Student: What is the starting design, and how does it sit on its target?

The target, a bacterial class II aldolase/adducin family protein: MVNLDQLRTLSARVGADPLLVQAAGGNTSLKDEDVLWIKASGTWLRDAASRDVFVPVDLAALHEALRTGDPAADACQPFVRTALNATGLRPSIETSVHALMPQRVVVHVHCVNTIAWAIRRD

The starting 87-residue minibinder: GKKEVKKANKKMLRELIEEAKKEFDNDKNVNVLESVYFNDDGEPRKLIMIMIRKGDDEVLVIMIVPPNISKKELKKIIIKLAKLLLQ

This is the structural model for those sequences.
Amino acid sequence: MVNLDQLRTLSARVGADPLLVQAAGGNTSLKDEDVLWIKASGTWLRDAASRDVFVPVDLAALHEALRTGDPAADACQPFVRTALNATGLRPSIETSVHALMPQRVVVHVHCVNTIAWAIRRD
Amino acid sequence: GKKEVKKANKKMLRELIEEAKKEFDNDKNVNVLESVYFNDDGEPRKLIMIMIRKGDDEVLVIMIVPPNISKKELKKIIIKLAKLLLQ
Repeated sequence: MVNLDQLRTLSARVGADPLLVQAAGGNTSLKDEDVLWIKASGTWLRDAASRDVFVPVDLAALHEALRTGDPAADACQPFVRTALNATGLRPSIETSVHALMPQRVVVHVHCVNTIAWAIRRD
Repeated sequence: GKKEVKKANKKMLRELIEEAKKEFDNDKNVNVLESVYFNDDGEPRKLIMIMIRKGDDEVLVIMIVPPNISKKELKKIIIKLAKLLLQ
């Protein structure tokens, strides 16, 4: 049984920084054997420690689809391990980017310009 | 259009990862690679790949930053990320 506590803590720390993550933006993931646990679409990384926001994706099946150029890989939803997906959430639209990276943990963020951040603050 | 840019970015990202494997120094806990990324409007952005090693674990950060970010500001953000991820 996979322990996601470290992923949840890391995700919440990154998601709490408004220069790194805005709203539902940014994605984190963890690979455990053949399962990719990826942030769900529409959820916020800053909530990852208090809310179950990760979706289990069949990594091997997604890798094969990506290798063969199967357009189903762009949707990612067909590769969800439904039996493990207790929340029923949908995976991030960036799931394939995380799957392509060999590292166990992948963090993908869009950092804003410090000047643009100052203009947009409340 | 935007679909064509997304396809190009995915292909470019695959190639950058293969190049990064050659460039990353296994003796360092933090490796940084800079490249160029084009957003949906075709405007250039910096793509920053940061590989952080903690024991046997490897964490990859893919970070898109504005192209006019100063080196000083970029360094501060990279140090901040490393601190957050190494805790």

Tutor: The binder's third strand pairs with the target strand from Val105 to Val109 through backbone hydrogen bonds, which continue to Cys111. Its first helix rests against target Val97, Met101 and Pro102, and its second against Leu10, Asp17 and Leu20. All structures and binding effects here are computed, not measured. Each variant is compared with the incumbent, the best design so far.

Student: Take V61P/L85Q. Binder Val61, in the pairing strand, grazes target Val107, and Leu85, in the second helix, rests on target Leu10.

Tutor: Computed binding goes down sharply, and no reliable pose emerges. Proline lacks a backbone NH and distorts strands, while glutamine puts a polar group beside a hydrophobic one. Either could be responsible.

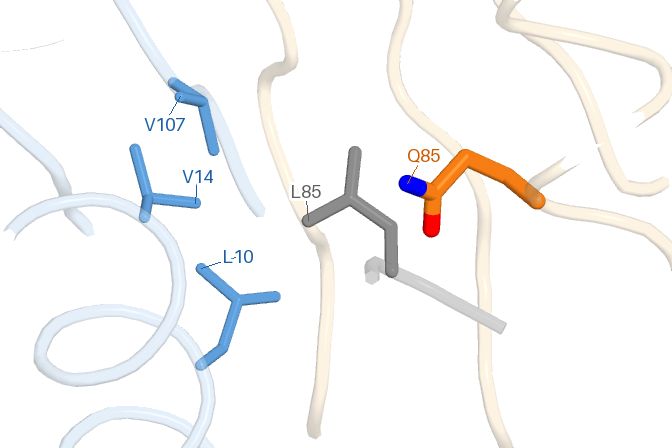
L85Q, laid onto the earlier pose near target Leu10, Val14 and Val107, with the old side chain gray, the new one orange and target residues blue. Here and below, any dashes link polar atoms that lie close in one sampled model; the description keeps to bonds found in a majority of the models.

Student: What about E58S/I64V? In the pairing strand, Glu58 touches target Gln103, while Ile64 lies against His110 and makes backbone bonds to Val109 and Cys111.

Tutor: This variant ranks higher and becomes the incumbent. Val64 keeps those contacts. Ser58 stays against Gln103 and adds backbone bonds to target Arg104 and Val105, plus a side-chain bond to the Arg104 backbone. The pose shifts, bringing binder Leu84 onto target Arg13 and breaking the salt bridge from binder Lys10 to target Asp74. Longer strand pairing may explain the gain, though neither mutation is tested alone.

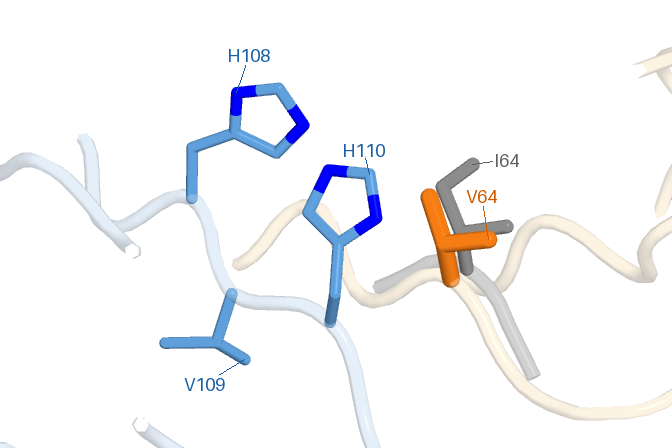
I64V beside target His108, Val109 and His110.

Student: And L85Y, replacing the leucine on target Leu10?

Tutor: Computed binding is essentially unchanged, so Leu85 stays. Tyrosine only brushes Leu10, suggesting that the larger ring adds no useful packing.

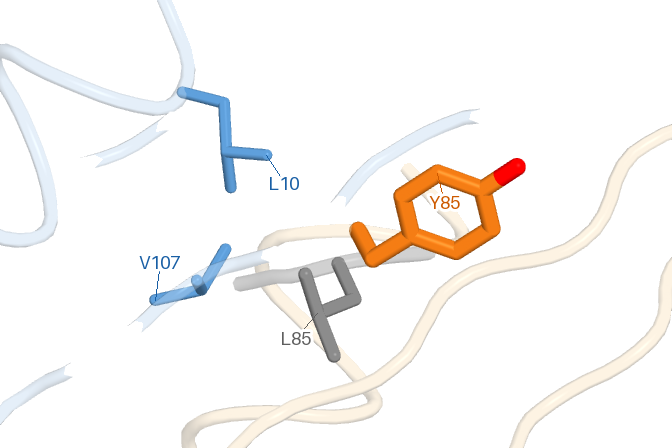
L85Y near target Leu10 and Val107.

Student: E73Q/L84M alters the second helix, where Glu73 skims target Thr114 and Leu84 leans on Arg13.

Tutor: The pair is expected to enhance affinity and is carried forward. Met84 reaches target Val14 as well as Arg13, while Gln73 only grazes Leu19 and Thr114. Flexible methionine may fit the target helix better, but removing the charge at 73 could also contribute.

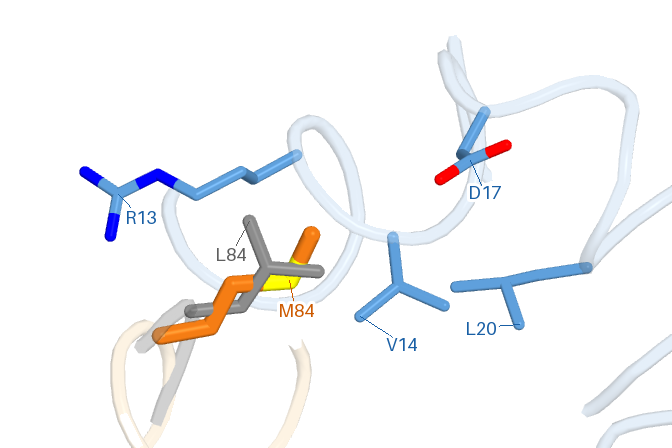
L84M with target Arg13, Val14, Asp17 and Leu20.

Student: How does L85V fare, at that same contact with target Leu10?

Tutor: It is predicted to bind more tightly, so Val85 joins the incumbent. Valine still touches Leu10, and neighboring Met84 gains a backbone bond to target Arg13 and contact with Leu20, although binder Leu60 leaves target Val106. The shorter side chain probably lets the helix settle closer, which tyrosine would not.

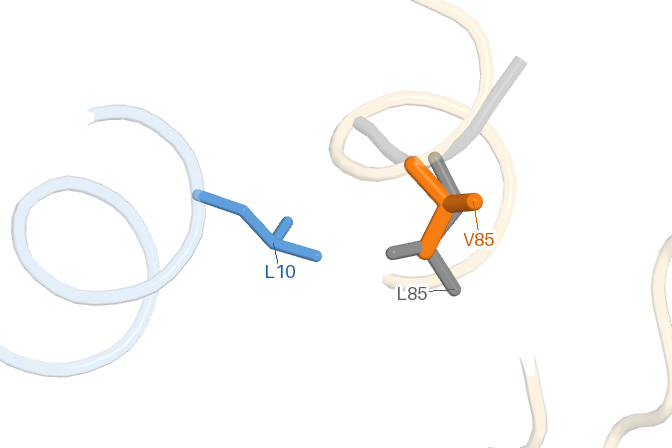
L85V beside target Leu10.

Student: Consider S58A/N68Y. Ser58 touches target Gln103 and bonds to Arg104 and Val105, while Asn68, in a loop, has no steady partner.

Tutor: This one ranks lower and is dropped. Ala58 loses the side-chain bond to Arg104 and the backbone bond to Val105, and Tyr68 finds no partner. Binder Asp57 also loses a hydrogen bond to target Gln6. The missing hydroxyl is a plausible cause, one that new contacts from the first helix apparently cannot offset.

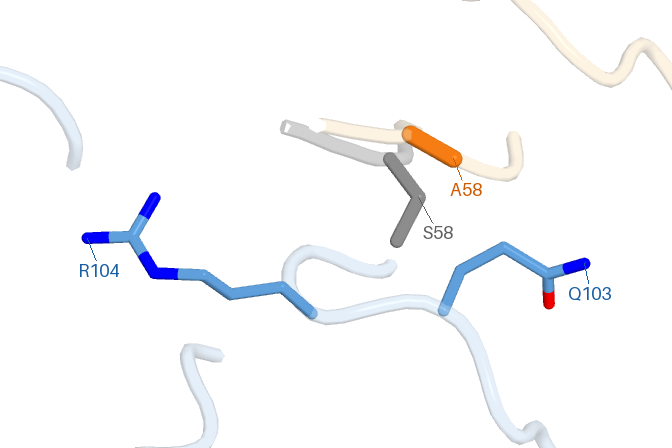
S58A with target Gln103 and Arg104.

Student: What of A20M/S58G/M63F? Ala20, in the first helix, touches target Pro102 and makes a backbone bond to Gln103. Ser58 bonds as before, and Met63 lies on target Val109 and Cys111.

Tutor: Computed binding goes down, so the incumbent stands. Met20 touches Met101 and Pro102 but loses the Gln103 bond, and Phe63 keeps methionine's partners. Gly58 retains the backbone pairing without the side-chain bond or Gln103 contact. That again suggests serine is useful, though three mutations share the result.

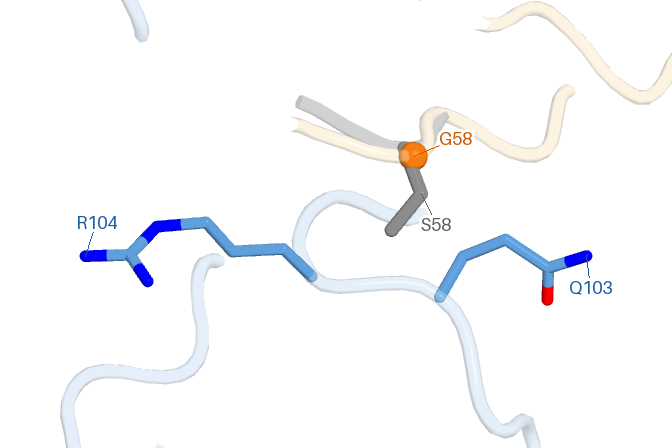
S58G with target Gln103 and Arg104.

Student: And L81M? Leu81, in the second helix, sits on target Leu20.

Tutor: The ranking hardly moves, and Leu81 stays. Methionine adds target Val14, but binder Val85 slips off Leu10 and Asp57 loses Gln6. The gain and losses may cancel.

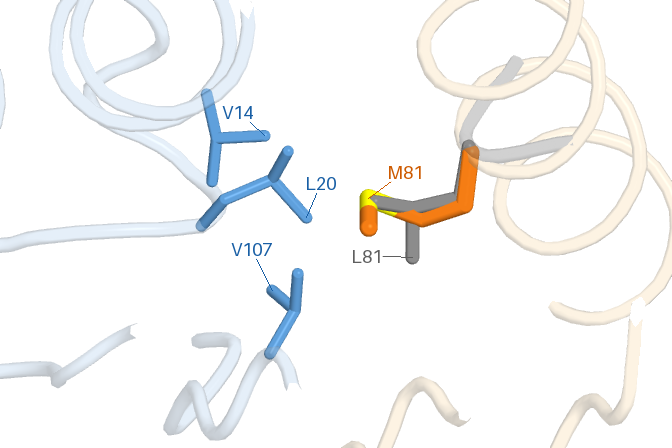
L81M among target Val14, Leu20 and Val107.

Student: In L16Q/A20V, Leu16 has no lasting target contact, while Ala20 meets Pro102 and Gln103.

Tutor: Predicted affinity stays about level, so neither is kept. Gln16 remains free of the target, and Val20 trades the Gln103 bond for contact with Met101, apparently an even exchange.

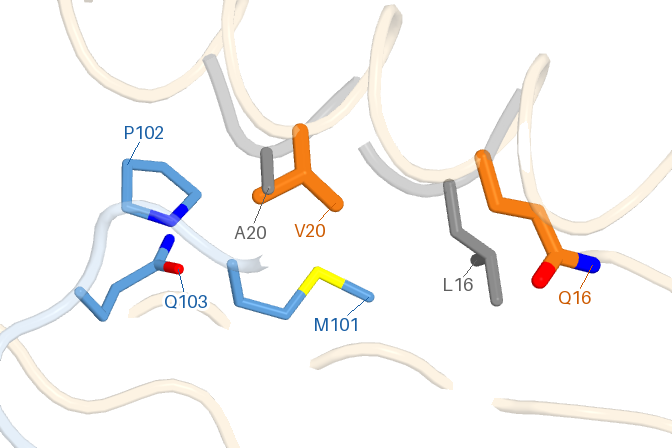
A20V and L16Q, with target Met101, Pro102 and Gln103.

Student: How about L13M/Q73H? By now binder Leu13 only skims target Leu100 and Met101, and Gln73 skims Asn113.

Tutor: It ranks alongside the incumbent without replacing it. Met13 has no steady partner, while His73 settles on target Leu19. Both positions seem peripheral.

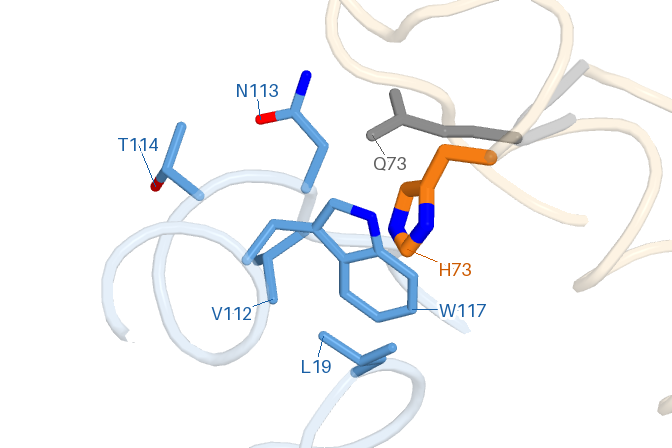
Q73H near target Leu19, Val112, Asn113, Thr114 and Trp117.

Student: P66H/Q87E changes loop residue Pro66, on target Cys111 and Val112, and terminal Gln87, which lies against Arg13 and hydrogen-bonds to it.

Tutor: Computed binding holds steady, and the pair is set aside. His66 leaves the target, but binder Val65 takes up contact with Cys111, perhaps compensating. Glu87 only brushes Arg13, so opposite charges do not guarantee a salt bridge.

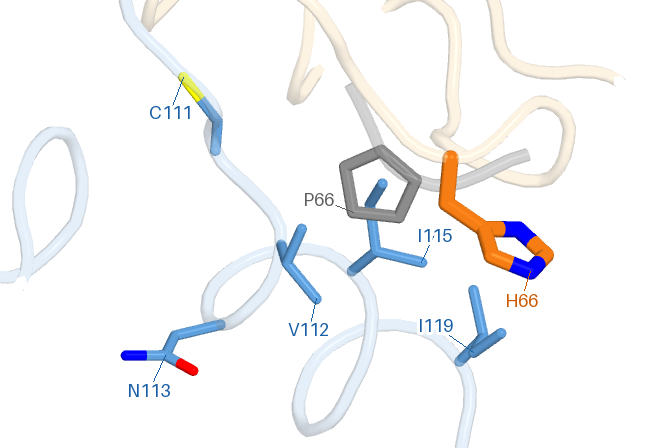
P66H near target Cys111, Val112, Asn113, Ile115 and Ile119.

Student: And A20Y/M84A? Ala20 meets target Pro102 and Gln103, while Met84 covers Arg13, Val14 and Leu20.

Tutor: This variant is predicted to bind more weakly and is discarded. Tyr20 touches and hydrogen-bonds to Gln103, leaving Pro102. Ala84 keeps the Arg13 contacts but cannot reach Val14 or Leu20. Uncovering that hydrophobic patch is the likely cost, though tyrosine may contribute.

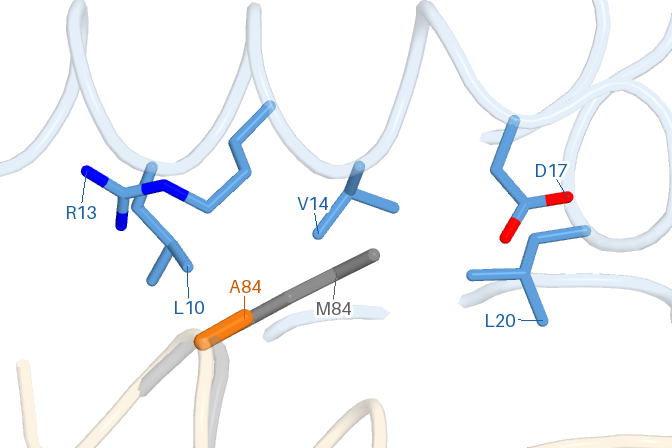
M84A with target Leu10, Arg13, Val14, Asp17 and Leu20.

Student: What happens with P66S/N68F? Pro66 rests on target Cys111 and Val112, and Asn68 has no steady partner.

Tutor: The ranking is much the same, so the incumbent stays. Neither new residue holds the target, and binder Val65 again steps onto Cys111. A ring at 68 seems tolerable, which points further toward Ser58 in the S58A/N68Y result.

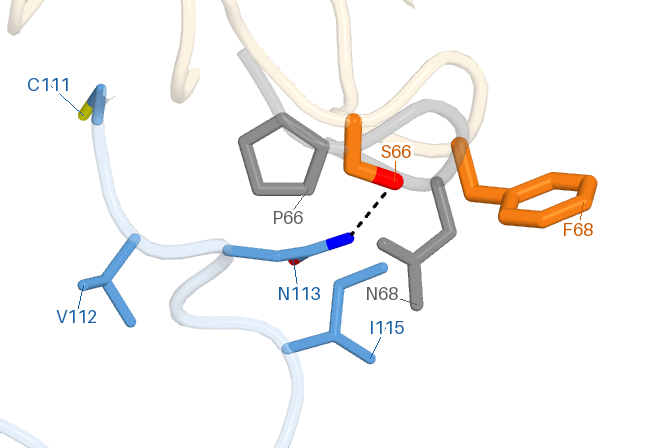
P66S and N68F, with target Cys111, Val112, Asn113 and Ile115.

Student: And I77L, where the second helix touches target Cys111?

Tutor: No real change in affinity is expected, and Ile77 stays. Leucine keeps Cys111 and adds target Trp117, but that extra contact appears to count for little.

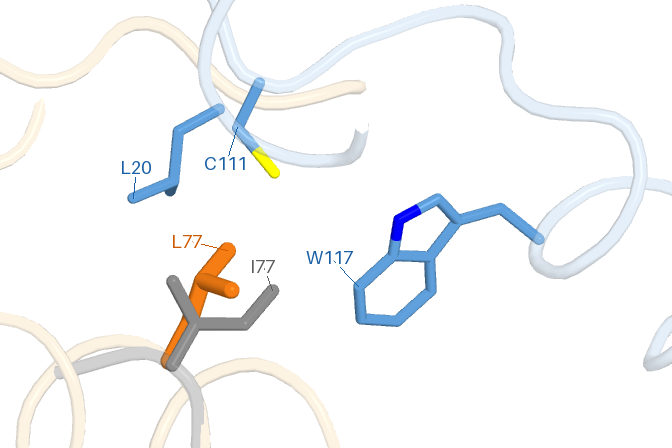
I77L among target Leu20, Cys111 and Trp117.

Student: A20L/I62F replaces Ala20, at target Pro102 and Gln103, and Ile62, which touches Met101 and His108 and pairs with the Val107 and Val109 backbone.

Tutor: It ranks about even and is not adopted. Phe62 preserves the pairing and spreads across target Val97, Val106, Val107 and His108. Leu20 on the binder loses its contacts, and Gln87 loses its bond to target Arg13. There seems to be room for a ring at 62, with any benefit possibly offset.

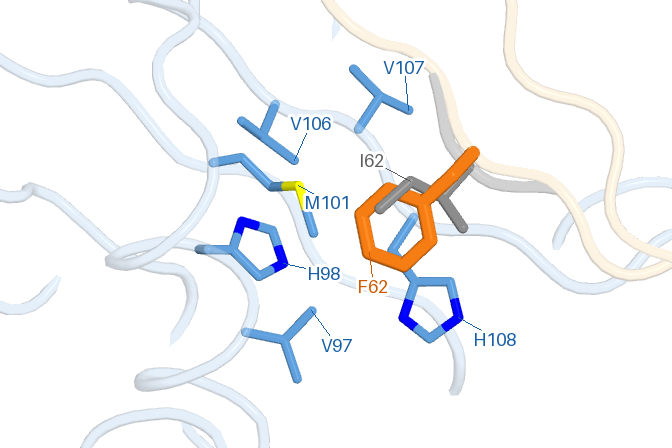
I62F among target Val97, His98, Met101, Val106, Val107 and His108.

Student: What about E34G/V61A/I77Q? Glu34, in the first strand, has no steady target contact. Val61 now sits on target Val107, and Ile77 on Cys111.

Tutor: Computed binding goes up, making this the incumbent. Gly34 stays clear of the target, Ala61 only grazes Val107, and Gln77 touches both Leu19 and Cys111. Binder Ile69 gains target Asn113, while Leu81 leaves Leu20, Val85 leaves Leu10 and Asp57 leaves Gln6. The contacts do not clearly explain the gain, and no single mutation can be credited.

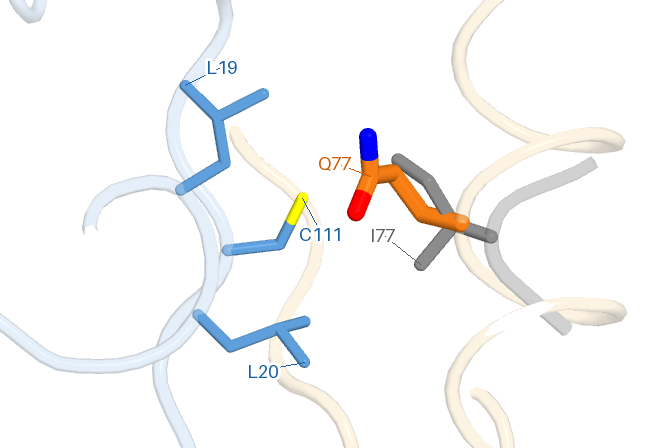
I77Q with target Leu19, Leu20 and Cys111.

Student: And A61L, where alanine just brushes target Val107?

Tutor: This mutation is expected to reduce affinity greatly, so Ala61 stays. Leucine does press against Val107, and binder residues 60 and 62 gain target Val106. However, Met63 loses target Val109, Ile69 loses Asn113, and Gln87 no longer lies against Arg13. A space that accepts alanine or valine is probably too tight for leucine, which disturbs the fit farther along.

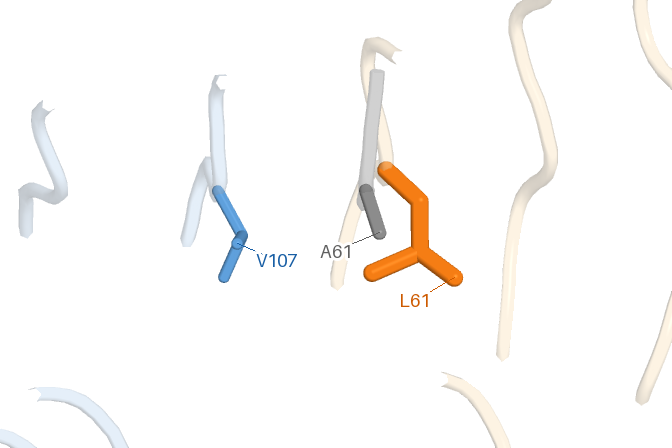
A61L beside target Val107.

Student: In L16I/V59I/I62L, Leu16 has no steady partner, Val59 touches target Val105, and Ile62 lies on His108 while pairing with Val107 and Val109.

Tutor: The variant ranks lower and is left behind. Ile16 and Ile59 behave like their predecessors, and Leu62 keeps its contacts and adds target Val106. Yet binder Pro66 loses target Cys111 and Val112, and Ile69 loses Asn113. The loop after the strand may be seated less well, though the responsible mutation is uncertain.

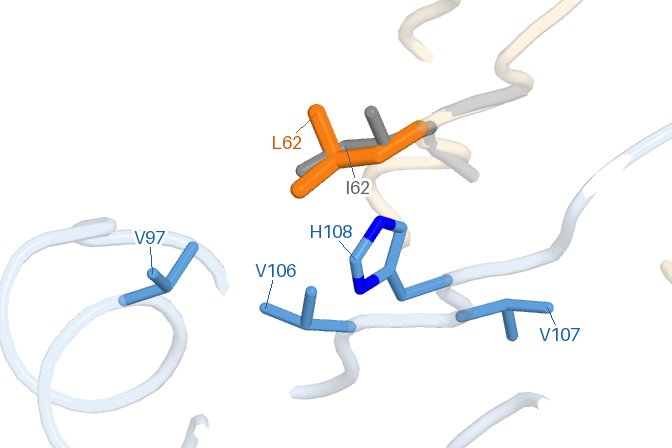
I62L with target Val97, Val106, Val107 and His108.

Student: And K7R/K28P/V59I? Lys7, in the first helix, and Lys28, in a loop, have no steady target contact, while Val59 touches target Val105.

Tutor: Computed binding barely changes, and the incumbent remains. Arg7 and Pro28 stay off the target, and Ile59 keeps Val105. Isoleucine thus seems tolerated at 59, shifting suspicion for the previous result toward I62L or L16I.

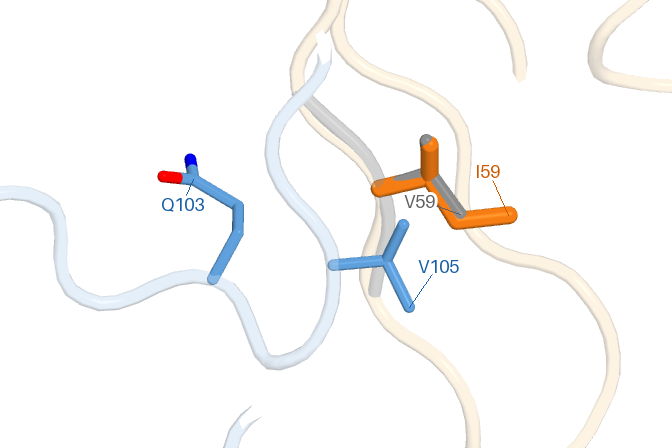
V59I with target Gln103 and Val105.

Student: Which design comes out best overall?

Tutor: The one carrying E34G/E58S/V61A/I64V/E73Q/I77Q/L84M/L85V. It ranks far higher than the start, and its interface is predicted with confidence.

Its sequence: GKKEVKKANKKMLRELIEEAKKEFDNDKNVNVLGSVYFNDDGEPRKLIMIMIRKGDDSVLAIMVVPPNISKKQLKKQIIKLAKMVLQ

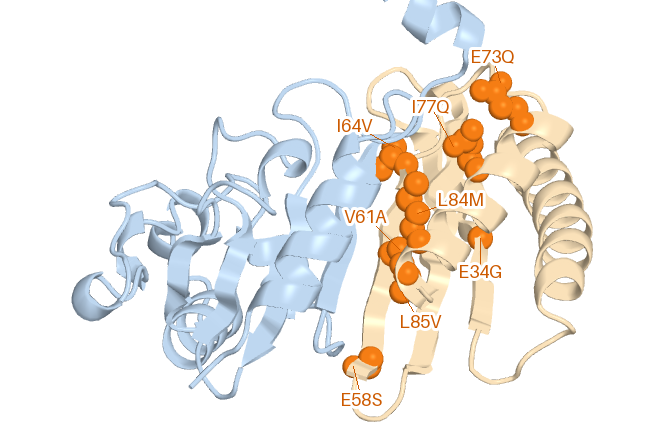
The final complex, with the target pale blue, the binder pale orange and side chains that differ from the start as orange spheres.

Student: So what does this target want from a binder?

Tutor: The predictions favor a strand, binder residues 58 to 64, whose backbone pairs with the target from Arg104 to Cys111. At its start, Asp57 forms a salt bridge with target Arg104, and serine appears to suit 58 because its hydroxyl bonds to the Arg104 backbone. Hydrophobic side chains at 59, 60, 62, 63 and 64 line the pairing, while 61, facing target Val107, should stay small.

The second helix supplies the other main surface. The favored design has Gln77 on target Leu19 and Cys111, Lys80 paired with Asp17, and Gln87 on Arg13. It has a long, flexible methionine at 84, covering target Arg13, Val14 and Leu20, and a compact valine at 85.

The predictions argue most clearly against leucine at 61. From combined mutations, they also caution against proline in the pairing strand, losing the hydroxyl at 58 and trimming 84 to alanine. Substitutions in the first helix and at 66 and 68 bring no computed gain, and an added contact is a poor guide when it costs the fit elsewhere.